Interviewer: The target is a DUF2019 domain-containing protein from Bacillales, and the binder is a nanobody. Here are the two chains we start from, with residues numbered sequentially along each.
Target sequence: MKNDELIEEYVSLIIEQGKAFEDANDKLNNKLDSRAEKIFEKISKSNQLKKMIMYLNHENDYVKFAVASKVYSFEPELSKEALKKVADGDSLLKMVVEITLNEINN
Starting nanobody: QVQLVESGGGLVQAGGSLRLSCAASGSTLSKYVMGWYRQAPGKERELVAAISWSSGTTYYADSVKGRFTISRDNAKNTVYLQMNSLKPEDTAVYYCAAINKTSVGSYWGQGTQVTVSS

Computed backbone of the complex, before any changes:
Amino acid sequence: MKNDELIEEYVSLIIEQGKAFEDANDKLNNKLDSRAEKIFEKISKSNQLKKMIMYLNHENDYVKFAVASKVYSFEPELSKEALKKVADGDSLLKMVVEITLNEINN
Amino acid sequence: QVQLVESGGGLVQAGGSLRLSCAASGSTLSKYVMGWYRQAPGKERELVAAISWSSGTTYYADSVKGRFTISRDNAKNTVYLQMNSLKPEDTAVYYCAAINKTSVGSYWGQGTQVTVSS
Repeated sequence: MKNDELIEEYVSLIIEQGKAFEDANDKLNNKLDSRAEKIFEKISKSNQLKKMIMYLNHENDYVKFAVASKVYSFEPELSKEALKKVADGDSLLKMVVEITLNEINN
Repeated sequence: QVQLVESGGGLVQAGGSLRLSCAASGSTLSKYVMGWYRQAPGKERELVAAISWSSGTTYYADSVKGRFTISRDNAKNTVYLQMNSLKPEDTAVYYCAAINKTSVGSYWGQGTQVTVSS
């Protein structure tokens, strides 16, 4: 399997998960969350974490949030920039991101 | 899994107060931001207030700052929204949500109606 296929699958799951979140579909959301975490473990074990950095600029706010959460430890400034863009947007994640940014700065 | 049950909605006159409760059960809340959202007829669901369960850090939408207070009771696994100085514009169904801090995972309550008469 090509390295980019794991990250593309992860991103696709997060996009679908964002729709489930907005629809308040808890069953689907949690199923997708579990699948995305399993794919992330494969990305991590195959030493592909740095390739995820480019997705901090993805147009989807759920992707920005999820990727920022995963790469923050080694790319904190780029992750904060992505989170600020989510906070400036209109997504239902805005409150979570505002709290996250507040906790990081304090 | 987390189950959320809202209560405390009702009819109140402008200038009045209501206290919403959101009782959580199922699992530990430490990894969640607990939030209140609302949806008025013909409008999209909007953010109201949130609290990080573990840190107690809060967020308020500009439209409710100074009037609404979110809090938590760890012993009861419950989040509260104290709503003071209520306005007709606050009329909506209010939803409680538990949102994972590091993923998009979430749970939603059923909603409770708040109606503010002029």
How does the starting design sit on the target?

Designer: It lies across a mostly helical face, and two regions do most of the touching. In CDR3, the binder's Ile99 packs on the target's Phe21 and Val96, Ser103 hydrogen-bonds to Asp33, and Val104 nestles against Gln17, Phe21 and Tyr62. Ser106 packs on Phe21 and hydrogen-bonds to Asn29, while Tyr107 rests on Asn30. The second region is a greasy strip on the target, Leu92, Met95, Val96 and Ile99, covered by the binder's Val33, Tyr37, Leu47, Ala50 and Tyr59. At its edge, the binder's Ser52 and Ser55 hydrogen-bond to the target's Glu103. All of this, shapes and binding effects alike, is computed from models, and no experiment has checked it.

Interviewer: Trial 1 is T57P, in CDR2. The starting threonine packs on the target's Ile99. What does proline do?

Designer: It makes no real difference to predicted binding, so the starting design remains the current lead. Pro57 leaves the target's Ile99 and packs on Asn102 instead, while the side chain of the binder's Tyr59 picks up a hydrogen bond to the backbone of Glu98. One modest contact replaces another, which may be why the balance holds.

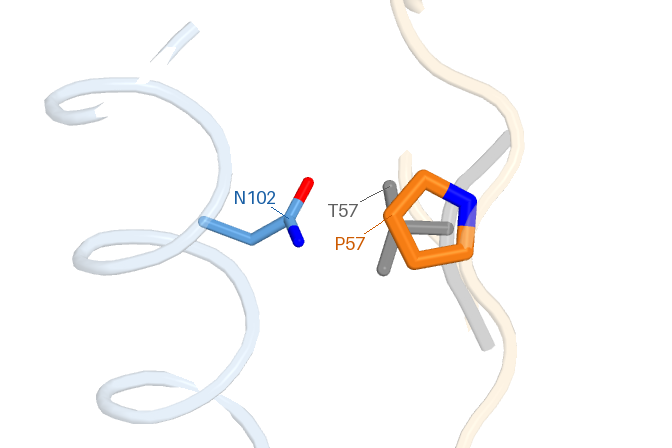
Close-up of T57P, with the old binder laid onto the new pose: old side chain gray, new one orange, and the target's Asn102 blue. Each close-up shows one of several predicted models, with close polar atoms joined by dashes; the text goes by what most predictions agree on, which may be fewer bonds.

Interviewer: Trial 2 moves to CDR1 with V33I. Valine there already touches the target's Val96 and Ile99. Does one more carbon matter?

Designer: Not measurably: the prediction is level with the current lead, which stays as it is. Ile33 packs on the same two target residues as Val33 did. Both side chains are nonpolar and similar in size, so the swap probably offers this greasy patch little that is new.

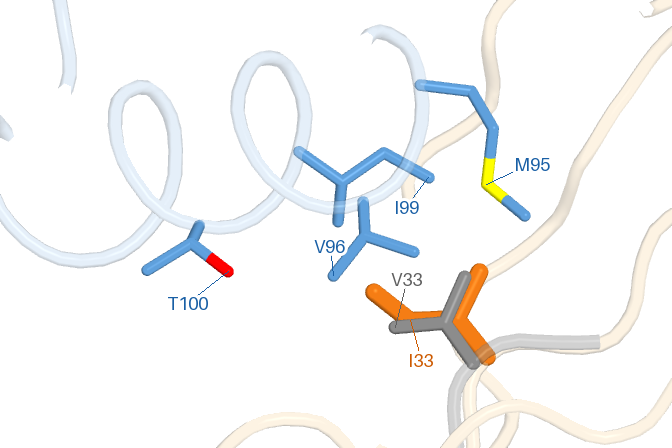
Close-up of V33I, with the target's Met95, Val96, Ile99 and Thr100 drawn.

Interviewer: Trial 3 is S103T, in CDR3. The serine hydrogen-bonds to the target's Asp33, and threonine also carries a hydroxyl. What happens?

Designer: A predicted gain, and a plain one. S103T is carried forward into the current lead. The hydrogen bond to the target's Asp33 is present both before and after, so it cannot explain the difference. The likelier source is threonine's extra methyl group, which adds a little bulk without giving up the hydroxyl.

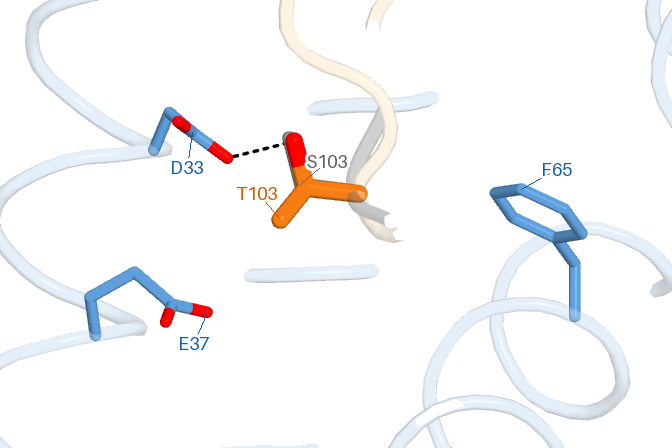
Close-up of S103T, with the target's Asp33, Glu37 and Phe65 drawn.

Interviewer: Trial 4 is I99Q, also in CDR3. In the current lead, the binder's Ile99 packs on the target's Phe21, Met95 and Val96. Why would a polar side chain go there, and how does it fare?

Designer: It is superior by the score, again plainly, and joins S103T in the current lead. Gln99 still packs on all three target residues, and its side chain also hydrogen-bonds to the backbone of Leu92 and Val96. Nearby, the binder's Trp108 gains a side-chain hydrogen bond to the backbone of Phe21 and packs on Leu92. My inference is that glutamine suits the spot because it is long enough to keep the packing and polar enough to use exposed backbone.

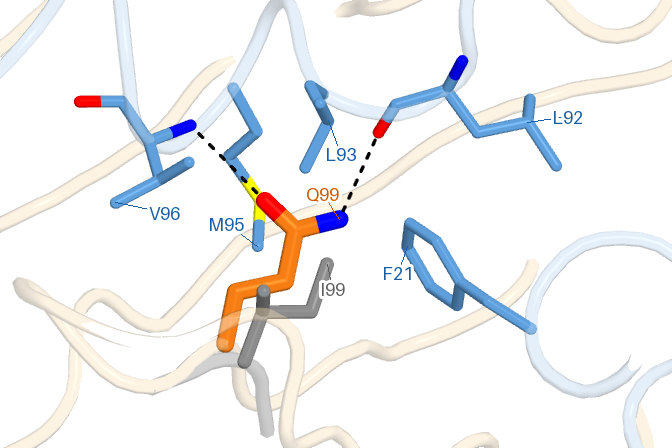
Close-up of I99Q, with the target's Phe21, Leu92, Leu93, Met95 and Val96 drawn.

Interviewer: Trial 5 is A98F, right next door. Does a large aromatic ring find anything to hold?

Designer: Predicted binding is essentially unchanged, and the current lead stands. Neither Ala98 nor Phe98 makes a steady contact with the target. The binder's Arg45 does gain a side-chain hydrogen bond to the backbone of Glu22, but the score doesn't reward it here. A ring that points at nothing on the target can hardly be expected to help.

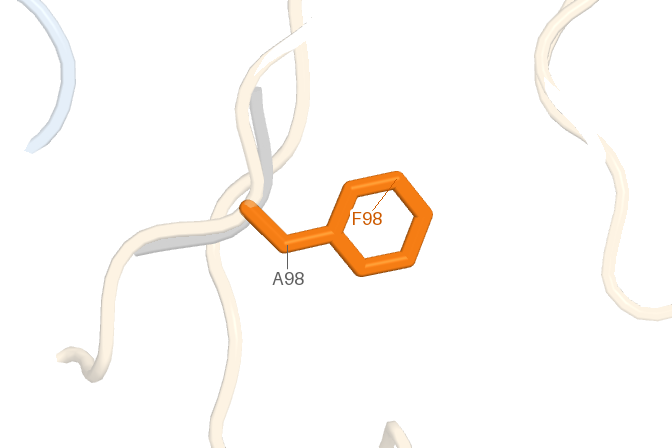
Close-up of A98F; no target residue is close enough to be drawn.

Interviewer: Trial 6 is T103S, which restores the starting residue while keeping Gln99. How does serine do in this new setting?

Designer: It brings a large predicted loss, so Thr103 stays in the current lead. Thr103 hydrogen-bonds to the target's Asp33 and packs on Glu37; Ser103 keeps the first contact and loses the second. The binder's Trp108 also stops packing on Leu92. The missing methyl group is a reasonable explanation, and it agrees with trial 3, though the size of the drop is more than these few contacts would suggest.

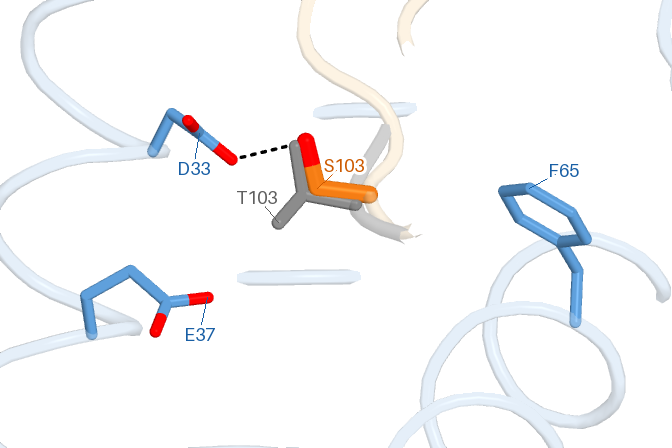
Close-up of T103S, with the target's Asp33, Glu37 and Phe65 drawn.

Interviewer: Trial 7 is T58N, back in CDR2. What is residue 58 doing, and does asparagine do it too?

Designer: The outcome is a tie, and the current lead is kept. Thr58 uses its backbone, not its side chain, to hydrogen-bond to the target's Asn102. With Asn58 that bond is no longer seen, and only slight contact with Ile99 and Asn102 remains. Since the prediction doesn't move, that bond probably contributes little.

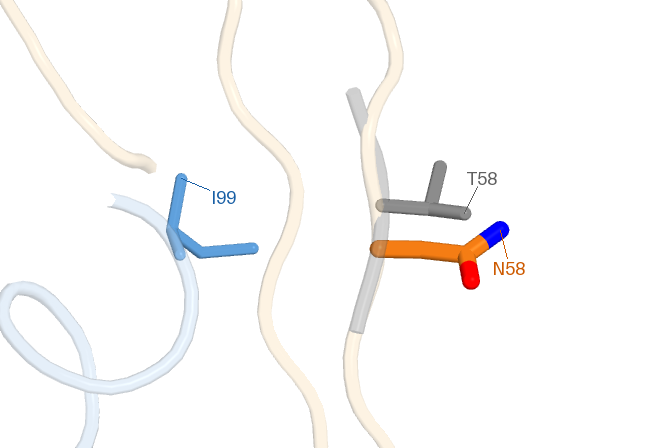
Close-up of T58N, with the target's Ile99 drawn.

Interviewer: Trial 8 is Y107I, near the end of CDR3. Tyrosine there packs on the target's Asp26 and Asn30 and hydrogen-bonds to Asn30. Can isoleucine stand in?

Designer: No, it is inferior by the score, and Tyr107 remains in the current lead. Ile107 only grazes Asp26 and loses both contacts with Asn30. The neighbouring Ser106 also loses its backbone hydrogen bond to Asn30. A purely nonpolar side chain is probably a poor partner for this polar pair.

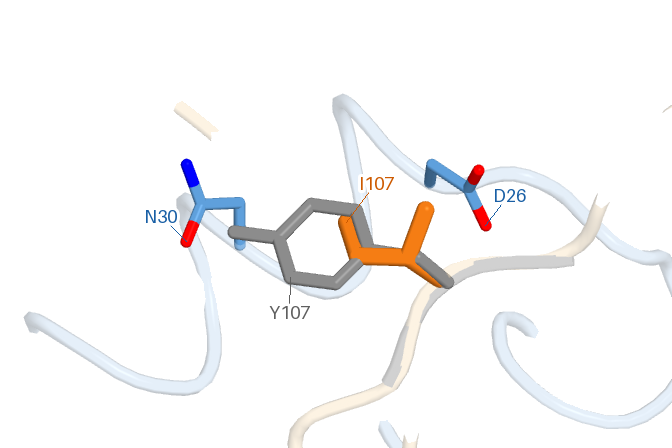
Close-up of Y107I, with the target's Asp26 and Asn30 drawn.

Interviewer: Trial 9 tries Y107T at the same position: smaller than tyrosine, but still with a hydroxyl. Where does that land?

Designer: Level with the current lead, which therefore doesn't change. Thr107 still packs on the target's Asp26 but gives up Asn30, and Ser106 again loses its backbone bond there. The binder's Gln1 now packs on Asn30, which may make up for some of that. Set beside Y107I, this suggests that some polarity at 107 matters more than the full tyrosine ring.

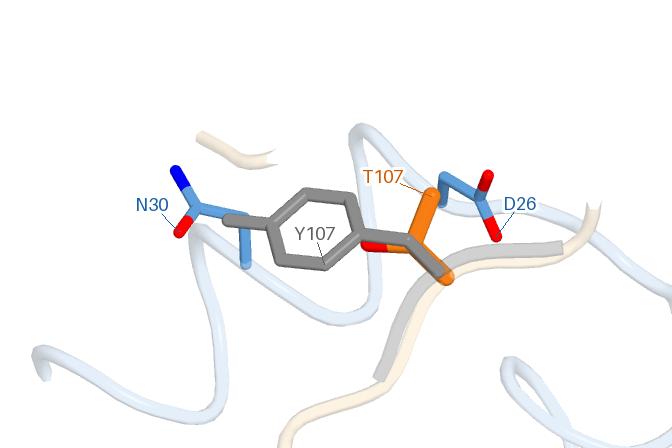
Close-up of Y107T, with the target's Asp26 and Asn30 drawn.

Interviewer: Trial 10 is V104T. The valine packs on the target's Gln17 and Tyr62, and its backbone hydrogen-bonds to Asn29. Threonine has nearly the same shape. Is it equivalent?

Designer: Far from it: the predicted loss is large, and Val104 stays. Thr104 even adds hydrogen bonds to Gln17, from both side chain and backbone, and keeps the backbone bond to Asn29. What disappears is the packing on Tyr62. The likely cost is putting a polar hydroxyl where a nonpolar group had been resting against an aromatic ring.

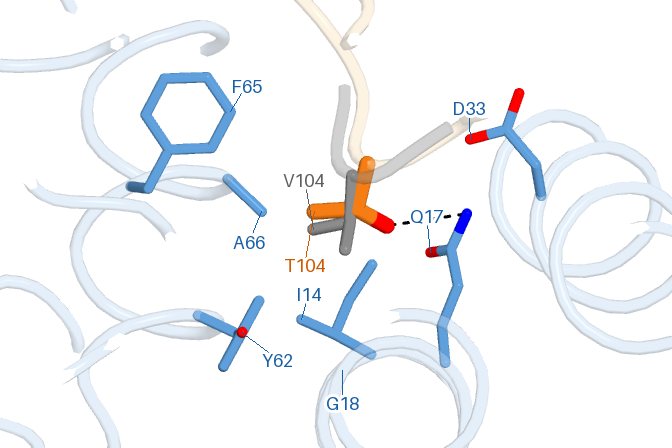
Close-up of V104T, with the target's Ile14, Gln17, Gly18, Asp33, Tyr62, Phe65 and Ala66 drawn.

Interviewer: Trial 11 is G35K, in CDR1. Glycine has no side chain and only brushes the target's Met95. What does a long, charged one do?

Designer: It is far inferior by the score, so the glycine is kept. Lys35 itself barely reaches the target's Val96, yet the damage spreads: the binder's Tyr37 stops packing on Leu92, Leu47 on Lys94, and Tyr59 on Glu98. It looks as though the added bulk disturbs neighbours that were doing useful work.

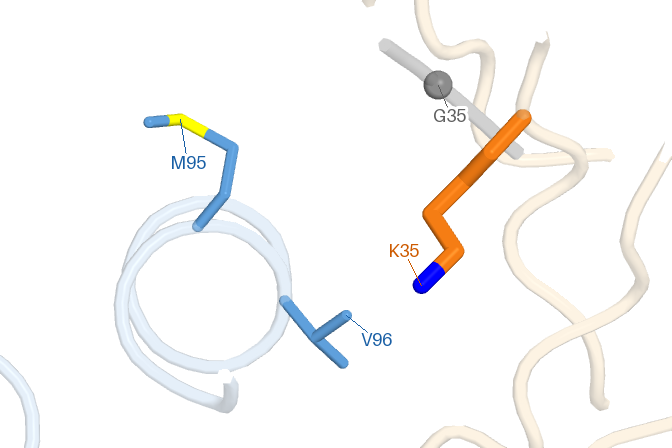
Close-up of G35K, with the target's Met95 and Val96 drawn.

Interviewer: Trial 12 is G35H, with a shorter side chain and a ring. Is that easier to accommodate?

Designer: Apparently not, since this is another large predicted loss and the current lead holds. His35 also has only a faint touch on Val96. This time the binder's Trp108 suffers, losing its hydrogen bond to the backbone of Phe21 and its packing on Leu92. Lysine and histidine differ in shape and charge, so the size they share is the simplest suspect.

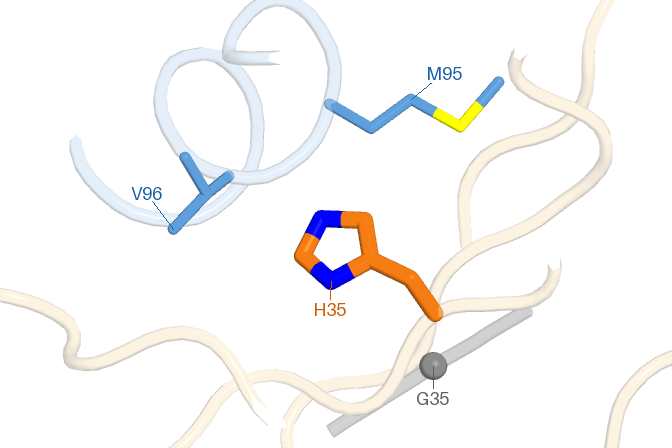
Close-up of G35H, with the target's Met95 and Val96 drawn.

Interviewer: Trial 13 returns to CDR2 with T57H. In the current lead, Thr57 packs on the target's Glu103. Does histidine improve on that?

Designer: It gives a predicted loss, a plain one, and Thr57 stays. His57 keeps Glu103 and adds packing on Asn102, so the contacts alone don't account for the result. Perhaps the larger ring is simply harder to fit at this edge.

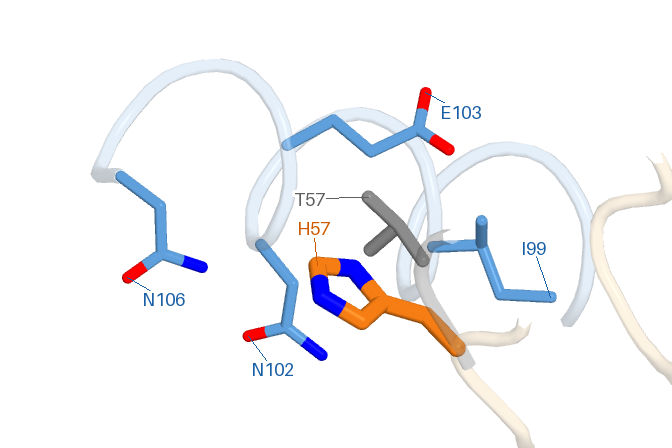
Close-up of T57H, with the target's Ile99, Asn102, Glu103 and Asn106 drawn.

Interviewer: Trial 14 is T103W. If a methyl group helps at 103, what does a whole indole do?

Designer: It costs a great deal in the prediction, and Thr103 is retained. Trp103 keeps the hydrogen bond to the target's Asp33 and packs on Tyr10, Ile14, Asp33, Ala36, Glu37 and Lys70. Elsewhere, the binder's Leu47 loses Lys94, and the backbone bonds from Val104 to Asn29 and from Ser106 to Asn30 vanish. Its size probably forces the rest of the loop out of place, so more contact at one residue means less across the interface.

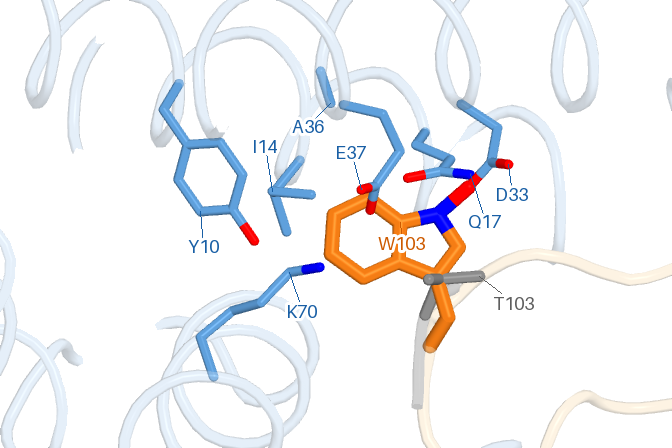
Close-up of T103W, with the target's Tyr10, Ile14, Gln17, Asp33, Ala36, Glu37 and Lys70 drawn.

Interviewer: Trial 15 is S106G. The serine packs on the target's Phe21 and hydrogen-bonds to Asn29 and, through its backbone, to Asn30. What follows when the side chain goes?

Designer: A plain predicted gain, and S106G enters the current lead alongside S103T and I99Q. Gly106 itself barely meets Phe21, Asp26 and Asn29. In exchange, Val104 reaches the target's Ile14, and Arg45 hydrogen-bonds to the backbone of Glu22, although that same bond brought no benefit in trial 5. Losing bulk may let the loop settle better, but the contacts don't settle the question.

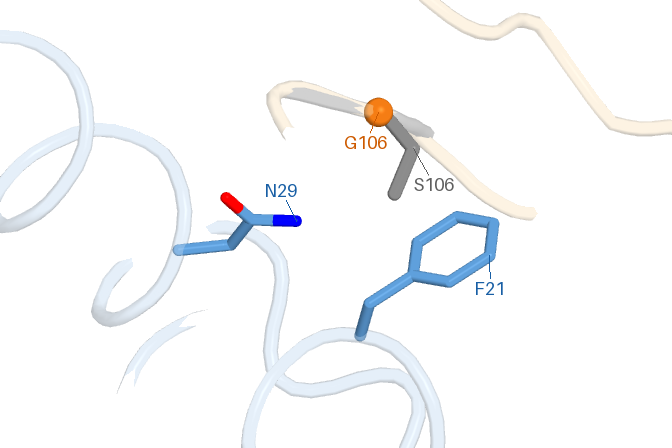
Close-up of S106G, with the target's Phe21 and Asn29 drawn.

Interviewer: Trial 16 is I51Q, in CDR2. Does the trick of replacing isoleucine with glutamine carry over from position 99?

Designer: It leaves the prediction where it was, and the current lead is unchanged. Both Ile51 and Gln51 only skim the target's Ile99. With so little contact either way, the side chain's polarity has little to act on.

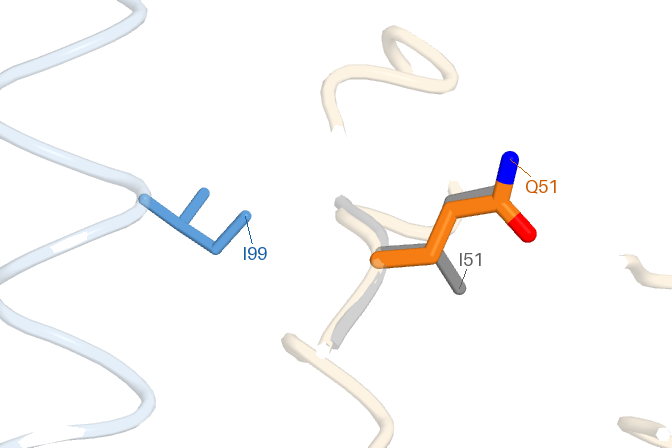
Close-up of I51Q, with the target's Ile99 drawn.

Interviewer: Trial 17 is T57A, trimming the threonine that packs on the target's Asn102 and Glu103. Is that packing needed?

Designer: Seemingly not, as the two designs come out even and Thr57 stays. Ala57 has only light contact with Ile99, Asn102 and Glu103. The threonine's packing there is probably worth little.

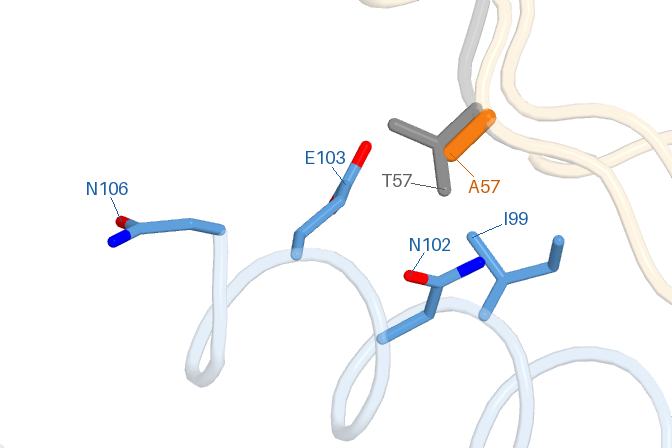
Close-up of T57A, with the target's Ile99, Asn102, Glu103 and Asn106 drawn.

Interviewer: So which design stands at the end?

Designer: The one from trial 15, carrying S103T + I99Q + S106G. It is far superior to the starting design by the score, and its modelled interface is a confident one.
Final nanobody: QVQLVESGGGLVQAGGSLRLSCAASGSTLSKYVMGWYRQAPGKERELVAAISWSSGTTYYADSVKGRFTISRDNAKNTVYLQMNSLKPEDTAVYYCAAQNKTTVGGYWGQGTQVTVSS

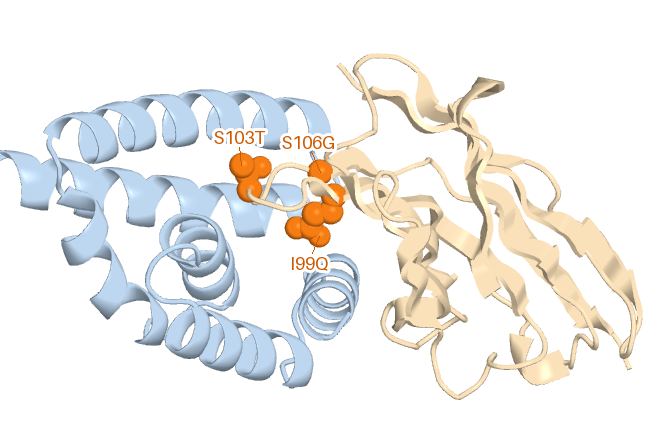
The whole final complex, target pale blue and binder pale orange, with the side chains that differ from the start shown as orange spheres.

Interviewer: What does this target want from a binder?

Designer: The predictions favor a CDR3 fitted closely to its helices. Position 103 wants threonine: a hydroxyl for the target's Asp33 plus a small methyl group, where serine falls short and tryptophan overshoots. Position 104 wants a nonpolar side chain such as valine against Tyr62 and Gln17. At 99, glutamine beats isoleucine, though its hydrogen bonds to the target's backbone are absent from the final model, so that explanation stays tentative. At 106, glycine beats serine for reasons that remain unclear. At 107, tyrosine or threonine serves beside Asp26 and Asn30, and isoleucine doesn't.

Around the greasy strip, keep Tyr37, Leu47 and Trp108 in place, and leave position 35 as glycine, since both larger side chains tried there are costly. Val33 and Ile33 serve equally well. Position 57 tolerates threonine, alanine or proline but not histidine, and the swaps tried at 51, 58 and 98 change nothing. Above all, avoid judging a swap by the contacts it adds: T103W and V104T both gain some and still lose badly in the prediction.